# Mutations in a minibinder against a sensor histidine kinase

The target is a two-component sensor histidine kinase from Planctomycetota, possibly a single domain of it. The binding site spans a face of β-strands and adjoining loops.

Target sequence: MSHLWIDPNSCESLAILVESVASVLLTQNPAPICLEVDIDSSIKLPANPNQTVDLIRSMVIQAVAEMTDGGELTITAVDAPGGLELEVADTGRAVELRETRIPFAVAAVGARIHWQNCPQGGAAATVVFRPEQGAARIAA

Starting minibinder, 71 residues: MSELFRRFLEEPGLWKNEDGEYIELRDEDFDRFVRSYKEFRRRNGIDEEFSPATLRRAFRFLRKALAERRQ

In silico complex, binder last:
């Protein structure tokens, strides 16, 4: 018994799920991308597991597409008064040069998304979930 | 690196010691970085607000950039 795997349907921690999904995607990427996940372990999934995985995949794939020669990917989340905020930051090109389409996975959970250039370069996409999404409806 | 941030990194009197070598930033320098960058933006007419996470990433980038320039 020398390894662990994570069943997305049994995972309640957003941090663990993000790390697992993003790590797999970055391992498959031909260019080197360093991953940092900075999410408090107490933050729960903002939607059911499948929707959360789809959202993480969509966000990471979009960011990776902007870093064709590699870079750094940083994923953070904070439980704000206006709802949970999930931020995916990359070291790619400026927002003005991107096709910033709302991913279906974001629309599917009724969340909002916005993009901002980072001071040092690259951009961040921030998904803002509705307040009721912080008490995920997975059990319902 | 954005052009504005490059100008900030190269701002005279901020990130070099008296011998002209780029300094080593420590974690406790974060607040000084935030104040310096806020003032730099103000002088350049920029009114953007950034999350603490975004500022922390920019600080870590600056620390790495200064370390690379010291080599």
């Amino acid at each position: 018994m020398s390894h662990l795997w994570i069943d997305p349907n049994s995972c309640e921690s957003l941090a663990i799920l993000v790390e697992s999904v993003a790590s797999v995607l970055l391992t498959q990427n031909p260019a080197p991308i360093c991953l940092e996940v900075d999410i408090d372990s107490s933050i729960k999934l903002p939607a059911n597991p499948n929707q959360t995985v789809d959202l993480i995949r969509s966000m990471v794939i979009q960011a990776v597409a902007e870093m064709t020669d590699g870079g750094e990917l940083t994923i953070t989340a904070v439980d704000a008064p206006g709802g949970l905020e999930l931020e995916v930051a990359d070291t790619g090109r400026a927002v003005e040069l991107r096709e910033t389409r709302i991913p279906f996975a974001v629309a599917a959970v009724g969340a909002r998304i916005h993009w901002q250039n980072c001071p040092q370069g690259g951009a961040a996409a921030t998904v803002v979930f509705r307040p009721e999404q912080g008490a995920a409806r997975i059990a319902a | 690196m954005s052009e504005l941030f490059r100008r900030f990194l190269e701002e005279p009197g901020l990130w070099k010691n008296e011998d002209g070598e780029y300094i080593e930033l420590r974690d406790e320098d974060f607040d000084r970085f935030v104040r310096s960058y806020k003032e730099f933006r103000r002088r350049n007419g920029i009114d953007e607000e950034f999350s603490p996470a975004t500022l922390r990433r920019a600080f870590r980038f600056l620390r790495k950039a200064l370390a690379e320039r010291r080599q």

All structures and outcomes here are computed predictions, unverified by experiment. Each design mutates the running best binder and is compared with it.

## Tyrosine 37 to leucine

Tyr37, in the binder's second helix, rests on target Pro119. With leucine, the binder is predicted to far outperform the running best, and the mutation is kept. Leu37 retains the contact, so a smaller, nonpolar side chain may fit the proline ring better.

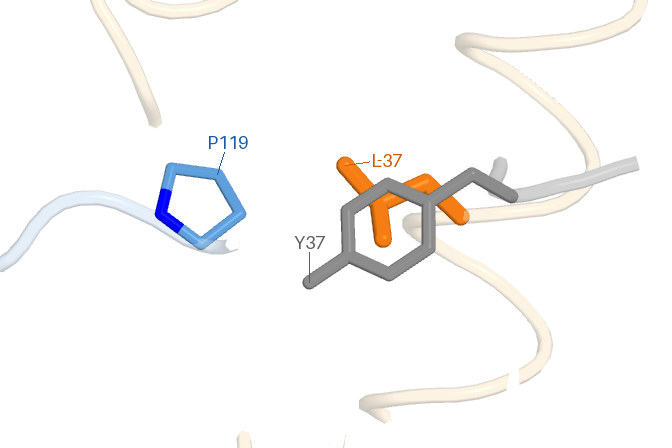
Tyrosine 37 (gray) to leucine (orange), with target Pro119 (blue). Here and below, any dashes link polar atoms that lie close in one sampled model; some don't hold up in repeat predictions, and the text doesn't count them.

## Arginine 41 to glutamate and arginine 57 to threonine

Binder Arg41 grazes target Pro119, while Arg57, in the third helix, contacts target Thr74 and Ala89 and forms a salt bridge with Glu87. Introducing both mutations greatly increases predicted affinity, and both are carried forward.

Glu41 stays peripheral. Thr57 touches target Thr74 and hydrogen-bonds to Thr76 and Glu87. The binder's Ser51 backbone now bonds to target Gln116, and its Pro52 meets target Ala80 and Glu85, although its Phe50 and Thr54 lose some packing. Threonine may let the helix settle against the strands, but neither mutation is tested alone.

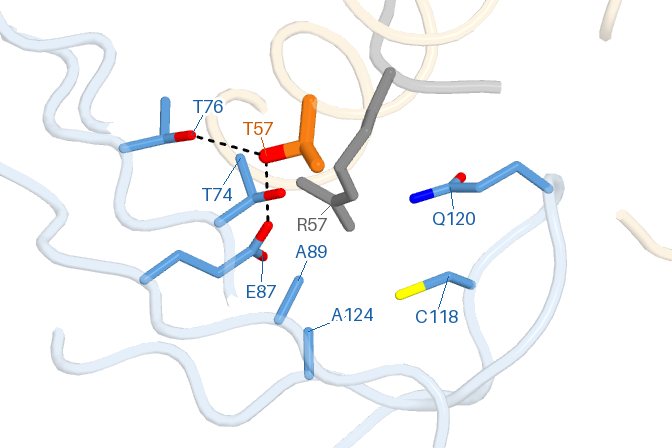
Arginine 57 to threonine, with target Thr74, Thr76, Glu87 and Ala89.

## Serine 2 to glycine and phenylalanine 5 to aspartate

Binder Ser2 hydrogen-bonds to the target backbone at Pro119 and Gln120, and binder Phe5, in the first helix, lies against both. Given these mutations, expected binding is much diminished. No reliable complex emerges, perhaps because both a hydroxyl and a nonpolar ring are lost.

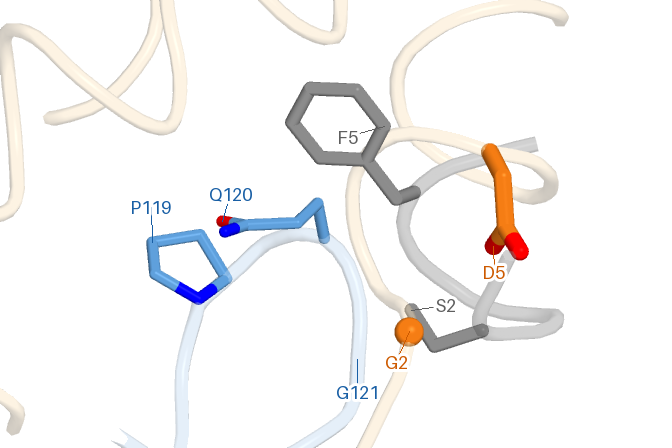
Serine 2 to glycine and phenylalanine 5 to aspartate, with target Pro119, Gln120 and Gly121.

## Arginine 60 to proline

Binder Arg60 forms salt bridges with target Glu36 and Asp38. In short, proline likely makes binding much worse. The binder cannot be placed confidently; proline removes the charge and probably distorts the third helix.

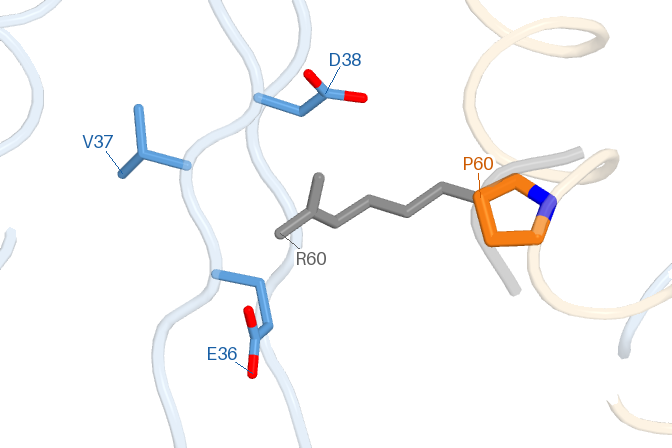
Arginine 60 to proline, with target Glu36 and Asp38.

## Methionine 1 to asparagine

The binder's terminal Met1 only brushes target Gln120. Upon mutation, the complex is predicted to form far less readily. Asn1 makes no lasting contact, and binder Ser2 loses its bond to target Pro119, while binder Lys64 pairs with target Glu72. The terminus may be unsettled.

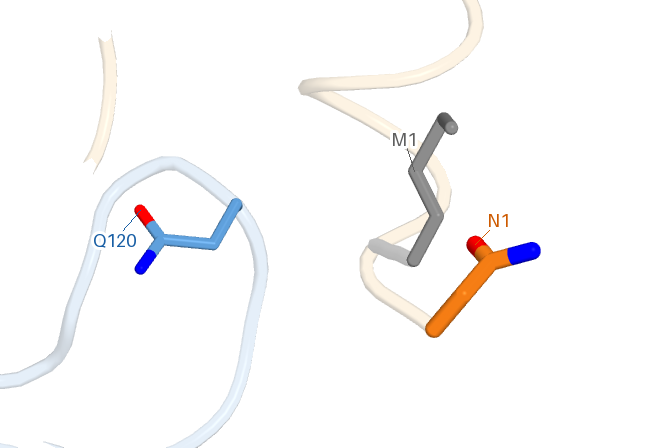
Methionine 1 to asparagine, with target Gln120.

## Alanine 53 to tyrosine

Ala53, early in the binder's third helix, sits against target Glu87 and bonds through its backbone to target Glu85. With tyrosine, the modelled binder falls far short of the running best. Its placement is uncertain, suggesting too little room for a ring.

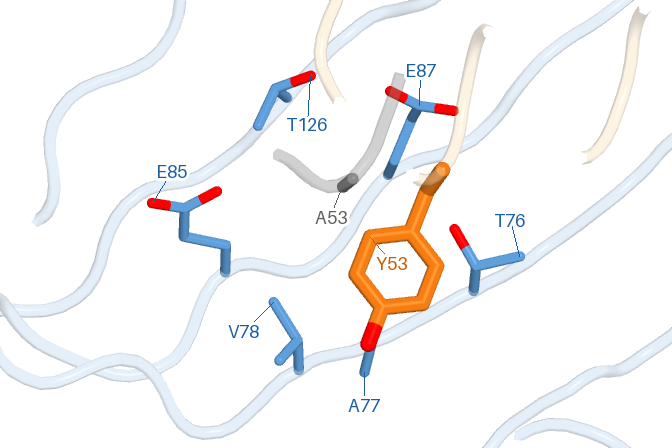
Alanine 53 to tyrosine, with target Val78, Glu85 and Glu87.

## Phenylalanine 50 to glutamine and arginine 60 to alanine

Phe50, in a binder loop, leans on target Pro119; binder Arg60 pairs with target Glu36 and Asp38. Introducing both mutations decreases predicted affinity. The replacements only skim the target. Lost packing and charge pairing probably outweigh new links from binder Thr54 and Lys64 to target Gln116 and Glu72, respectively.

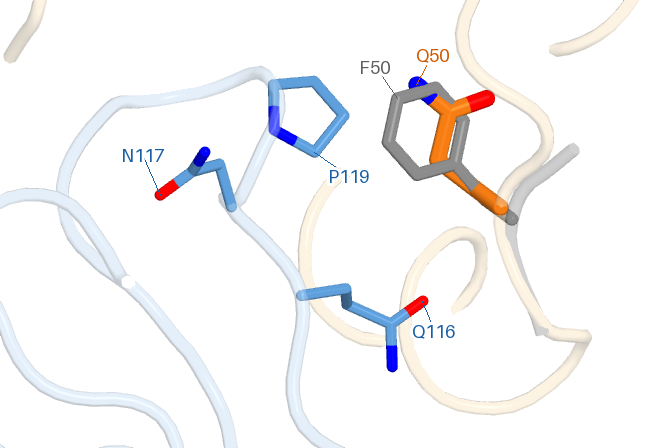
Phenylalanine 50 to glutamine, with target Gln116 and Pro119.

## Phenylalanine 61 to arginine

Phe61, in the binder's third helix, covers target Gln120. Given arginine, expected binding is diminished. Arg61 keeps that contact and bonds to the target backbone at Asp90 and Gly121, but binder Leu37 leaves target Pro119. Polar gains here and elsewhere apparently fail to repay lost nonpolar packing.

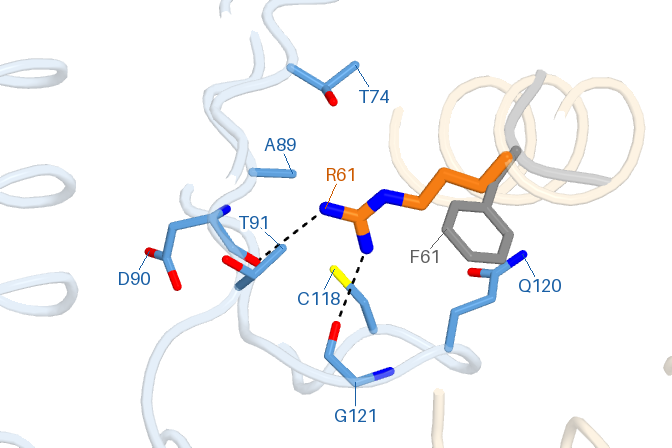
Phenylalanine 61 to arginine, with target Asp90, Gln120 and Gly121.

## Alanine 58 to glutamine

Ala58, in the same binder helix, abuts target Pro119. The verdict for glutamine is likely much worse binding. No dependable pose results, and the longer side chain may crowd the target loop.

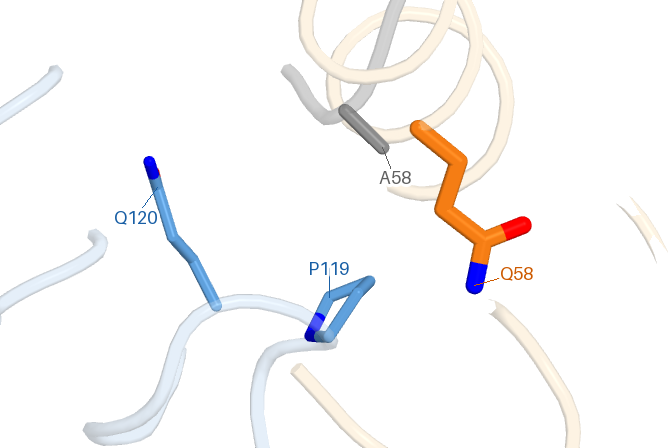
Alanine 58 to glutamine, with target Pro119 and Gln120.

## Glutamate 49 to aspartate and arginine 60 to glutamate

Binder Glu49, in a loop, bonds through its backbone to target Gln116, while binder Arg60 engages target Glu36 and Asp38. Upon both mutations, the modelled complex forms far less readily. Its geometry is unresolved. Repulsion between Glu60 and the target's acids is plausible, though Asp49 may contribute.

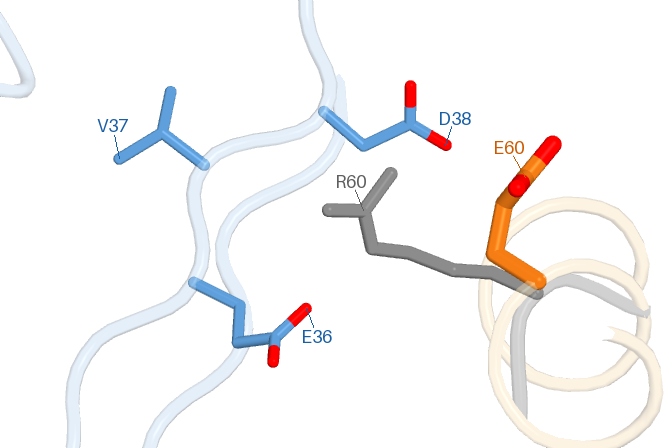
Arginine 60 to glutamate, overlaid on the earlier pose, with target Glu36 and Asp38.

## Arginine 56 to threonine

Arg56, in the binder's third helix, lies across target Thr76 and Val78. With threonine, the binder is predicted to greatly underperform the running best. No clear docking emerges; threonine probably lacks the reach of arginine's hydrocarbon stem.

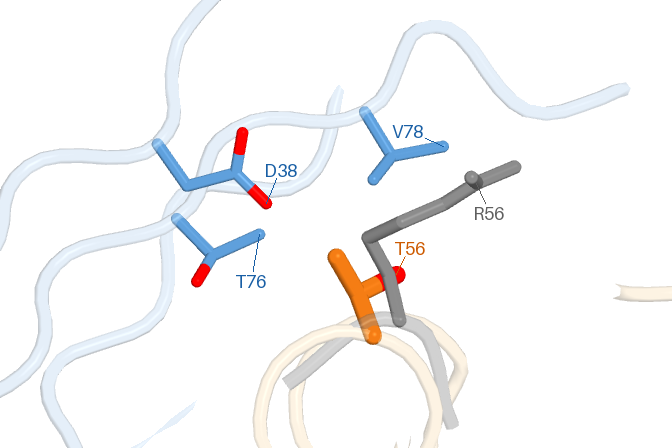
Arginine 56 to threonine, overlaid on the earlier pose, with target Thr76 and Val78.

## Serine 2 to tryptophan

Binder Ser2 bonds to the backbone of target Pro119 and Gln120. Introducing tryptophan sharply decreases computed affinity. Trp2 merely grazes target Pro119 and Gly121. The lost hydrogen bonds likely matter more than a new salt bridge between binder Lys64 and target Glu72.

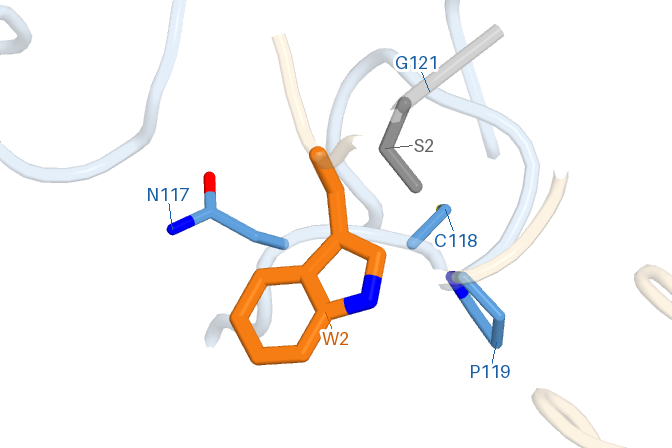
Serine 2 to tryptophan, with the old binder overlaid on the new pose beside target Pro119 and Gly121.

## Arginine 32 to leucine

Arg32, in the binder's second helix, has no persistent target contact. Given leucine, expected binding is greatly diminished. Leu32 has none either, so contacts do not explain the result.

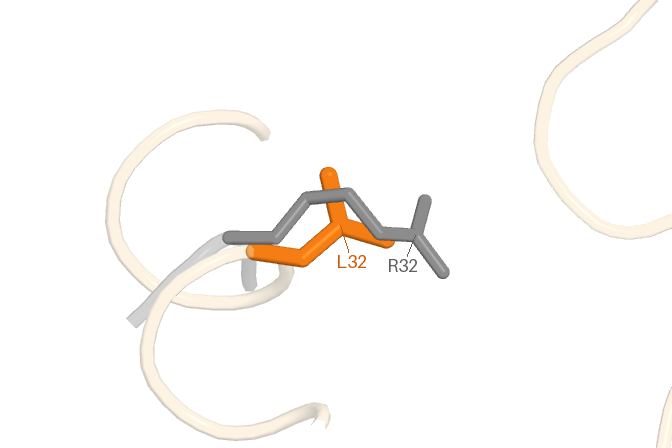
Arginine 32 to leucine, with no target residue nearby.

## Arginine 35 to glutamate

Arg35, a turn further along that helix, also stands clear of the target. In brief, glutamate likely changes binding little, and it is not kept. Glu35 is equally detached, which may explain the tolerance.

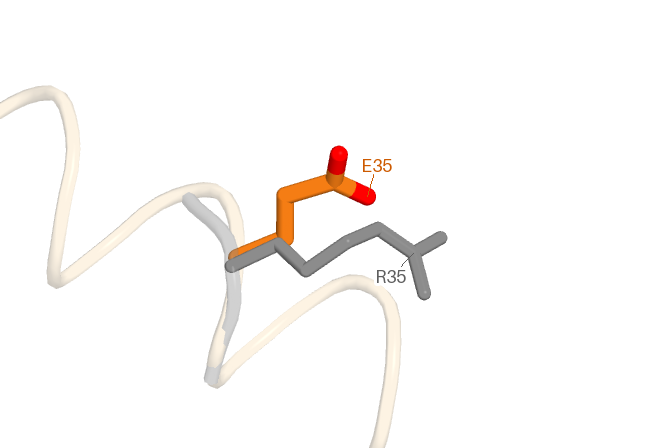
Arginine 35 to glutamate, with no target residue nearby.

## Phenylalanine 50 to tyrosine

Binder Phe50 rests on target Pro119. Upon mutation, the complex is predicted to form more readily, and this design becomes the running best. Tyr50 preserves the ring against the proline; the contacts do not reveal why its hydroxyl helps.

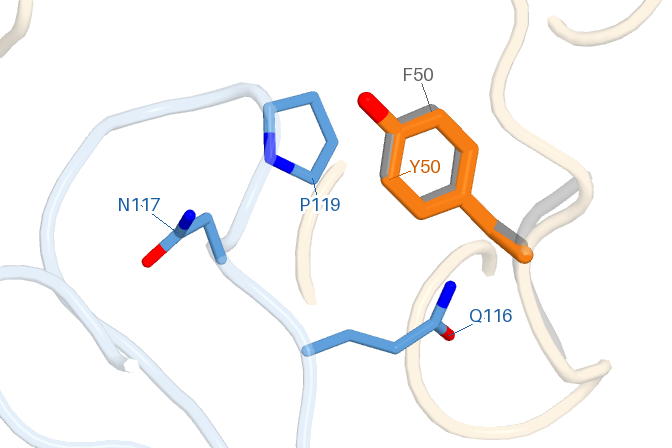
Phenylalanine 50 to tyrosine, with target Gln116, Asn117 and Pro119.

## Phenylalanine 5 to isoleucine and alanine 53 to lysine

Binder Phe5 meets target Pro119 and Gln120, and binder Ala53 meets target Glu85 and Glu87. With both mutations, the modelled binder trails the running best by far. It finds no convincing pose. Lysine may be too bulky despite its complementary charge, but losing the ring could also be responsible.

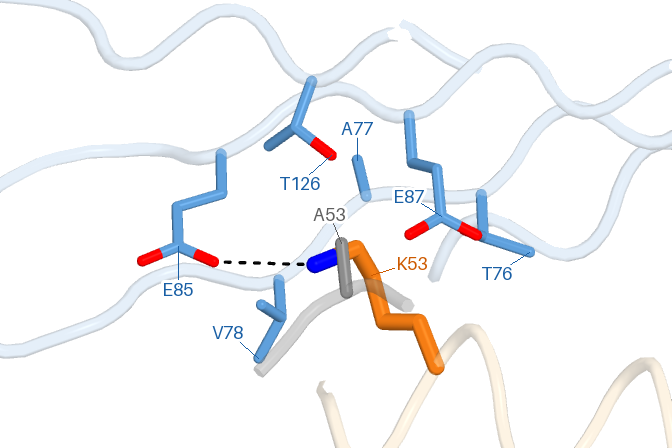
Alanine 53 to lysine, with target Val78, Glu85 and Glu87.

## Proline 52 to lysine and phenylalanine 61 to isoleucine

Pro52 opens the binder's third helix against target Ala80 and Glu85; binder Phe61 touches target Gln120. Introducing both mutations leaves predicted affinity about unchanged, and neither is kept. Lys52 contacts target Val78 and Ala80 and hydrogen-bonds to Asp79 and Glu85, while Ile61 still touches target Gln120. Binder Ser51 loses its bond to target Gln116, so gains and losses may cancel.

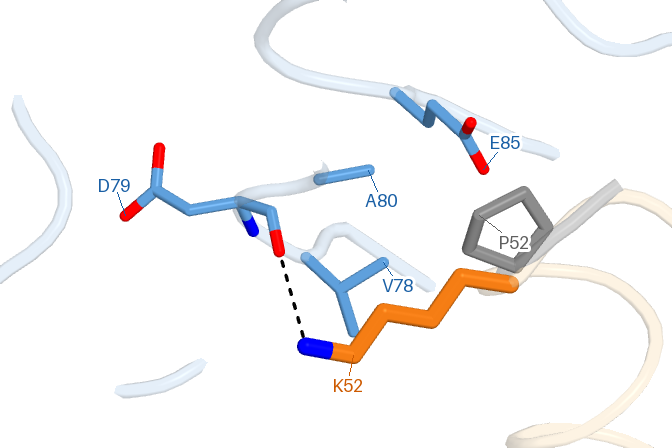
Proline 52 to lysine, with target Val78, Asp79, Ala80 and Glu85.

## The best design and what the target favors

The best design combines tyrosine 37 to leucine, arginine 41 to glutamate, phenylalanine 50 to tyrosine and arginine 57 to threonine. Its predicted binding far exceeds that of the start.

Final sequence: MSELFRRFLEEPGLWKNEDGEYIELRDEDFDRFVRSLKEFERRNGIDEEYSPATLRTAFRFLRKALAERRQ

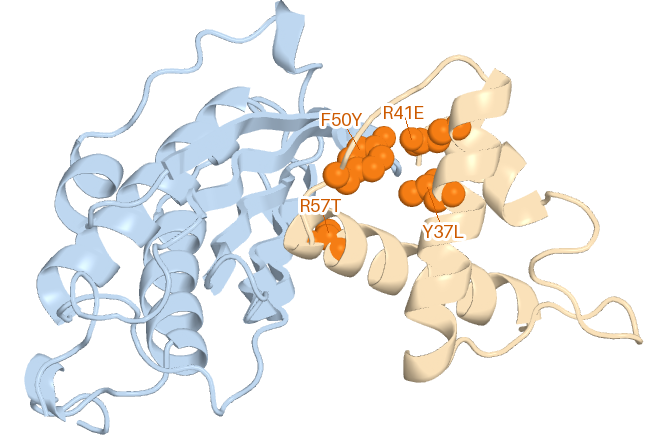
The final complex, with the target pale blue, the binder pale orange and mutated side chains as orange spheres.

The predictions favor enclosing the target's Pro119–Gln120 loop with largely nonpolar binder side chains: Phe5, Leu37, a ring at 50 (preferably tyrosine), small Ala58 and a hydrophobic residue at 61. Binder Ser2 hydrogen-bonds to that loop, and the binder backbone at 49 and 51 to target Gln116.

Along the target's strands, they favor a binder with compact Ala53, short polar Thr57, long Arg56 over target Val78, and positive Arg60 and Lys64 facing target Asp38 and Glu36. They disfavor bulk at binder positions 2, 53 and 58, proline and probably acids at 60, and arginine at 61. Binder Met1 and Arg32 appear worth retaining despite little or no contact with the target.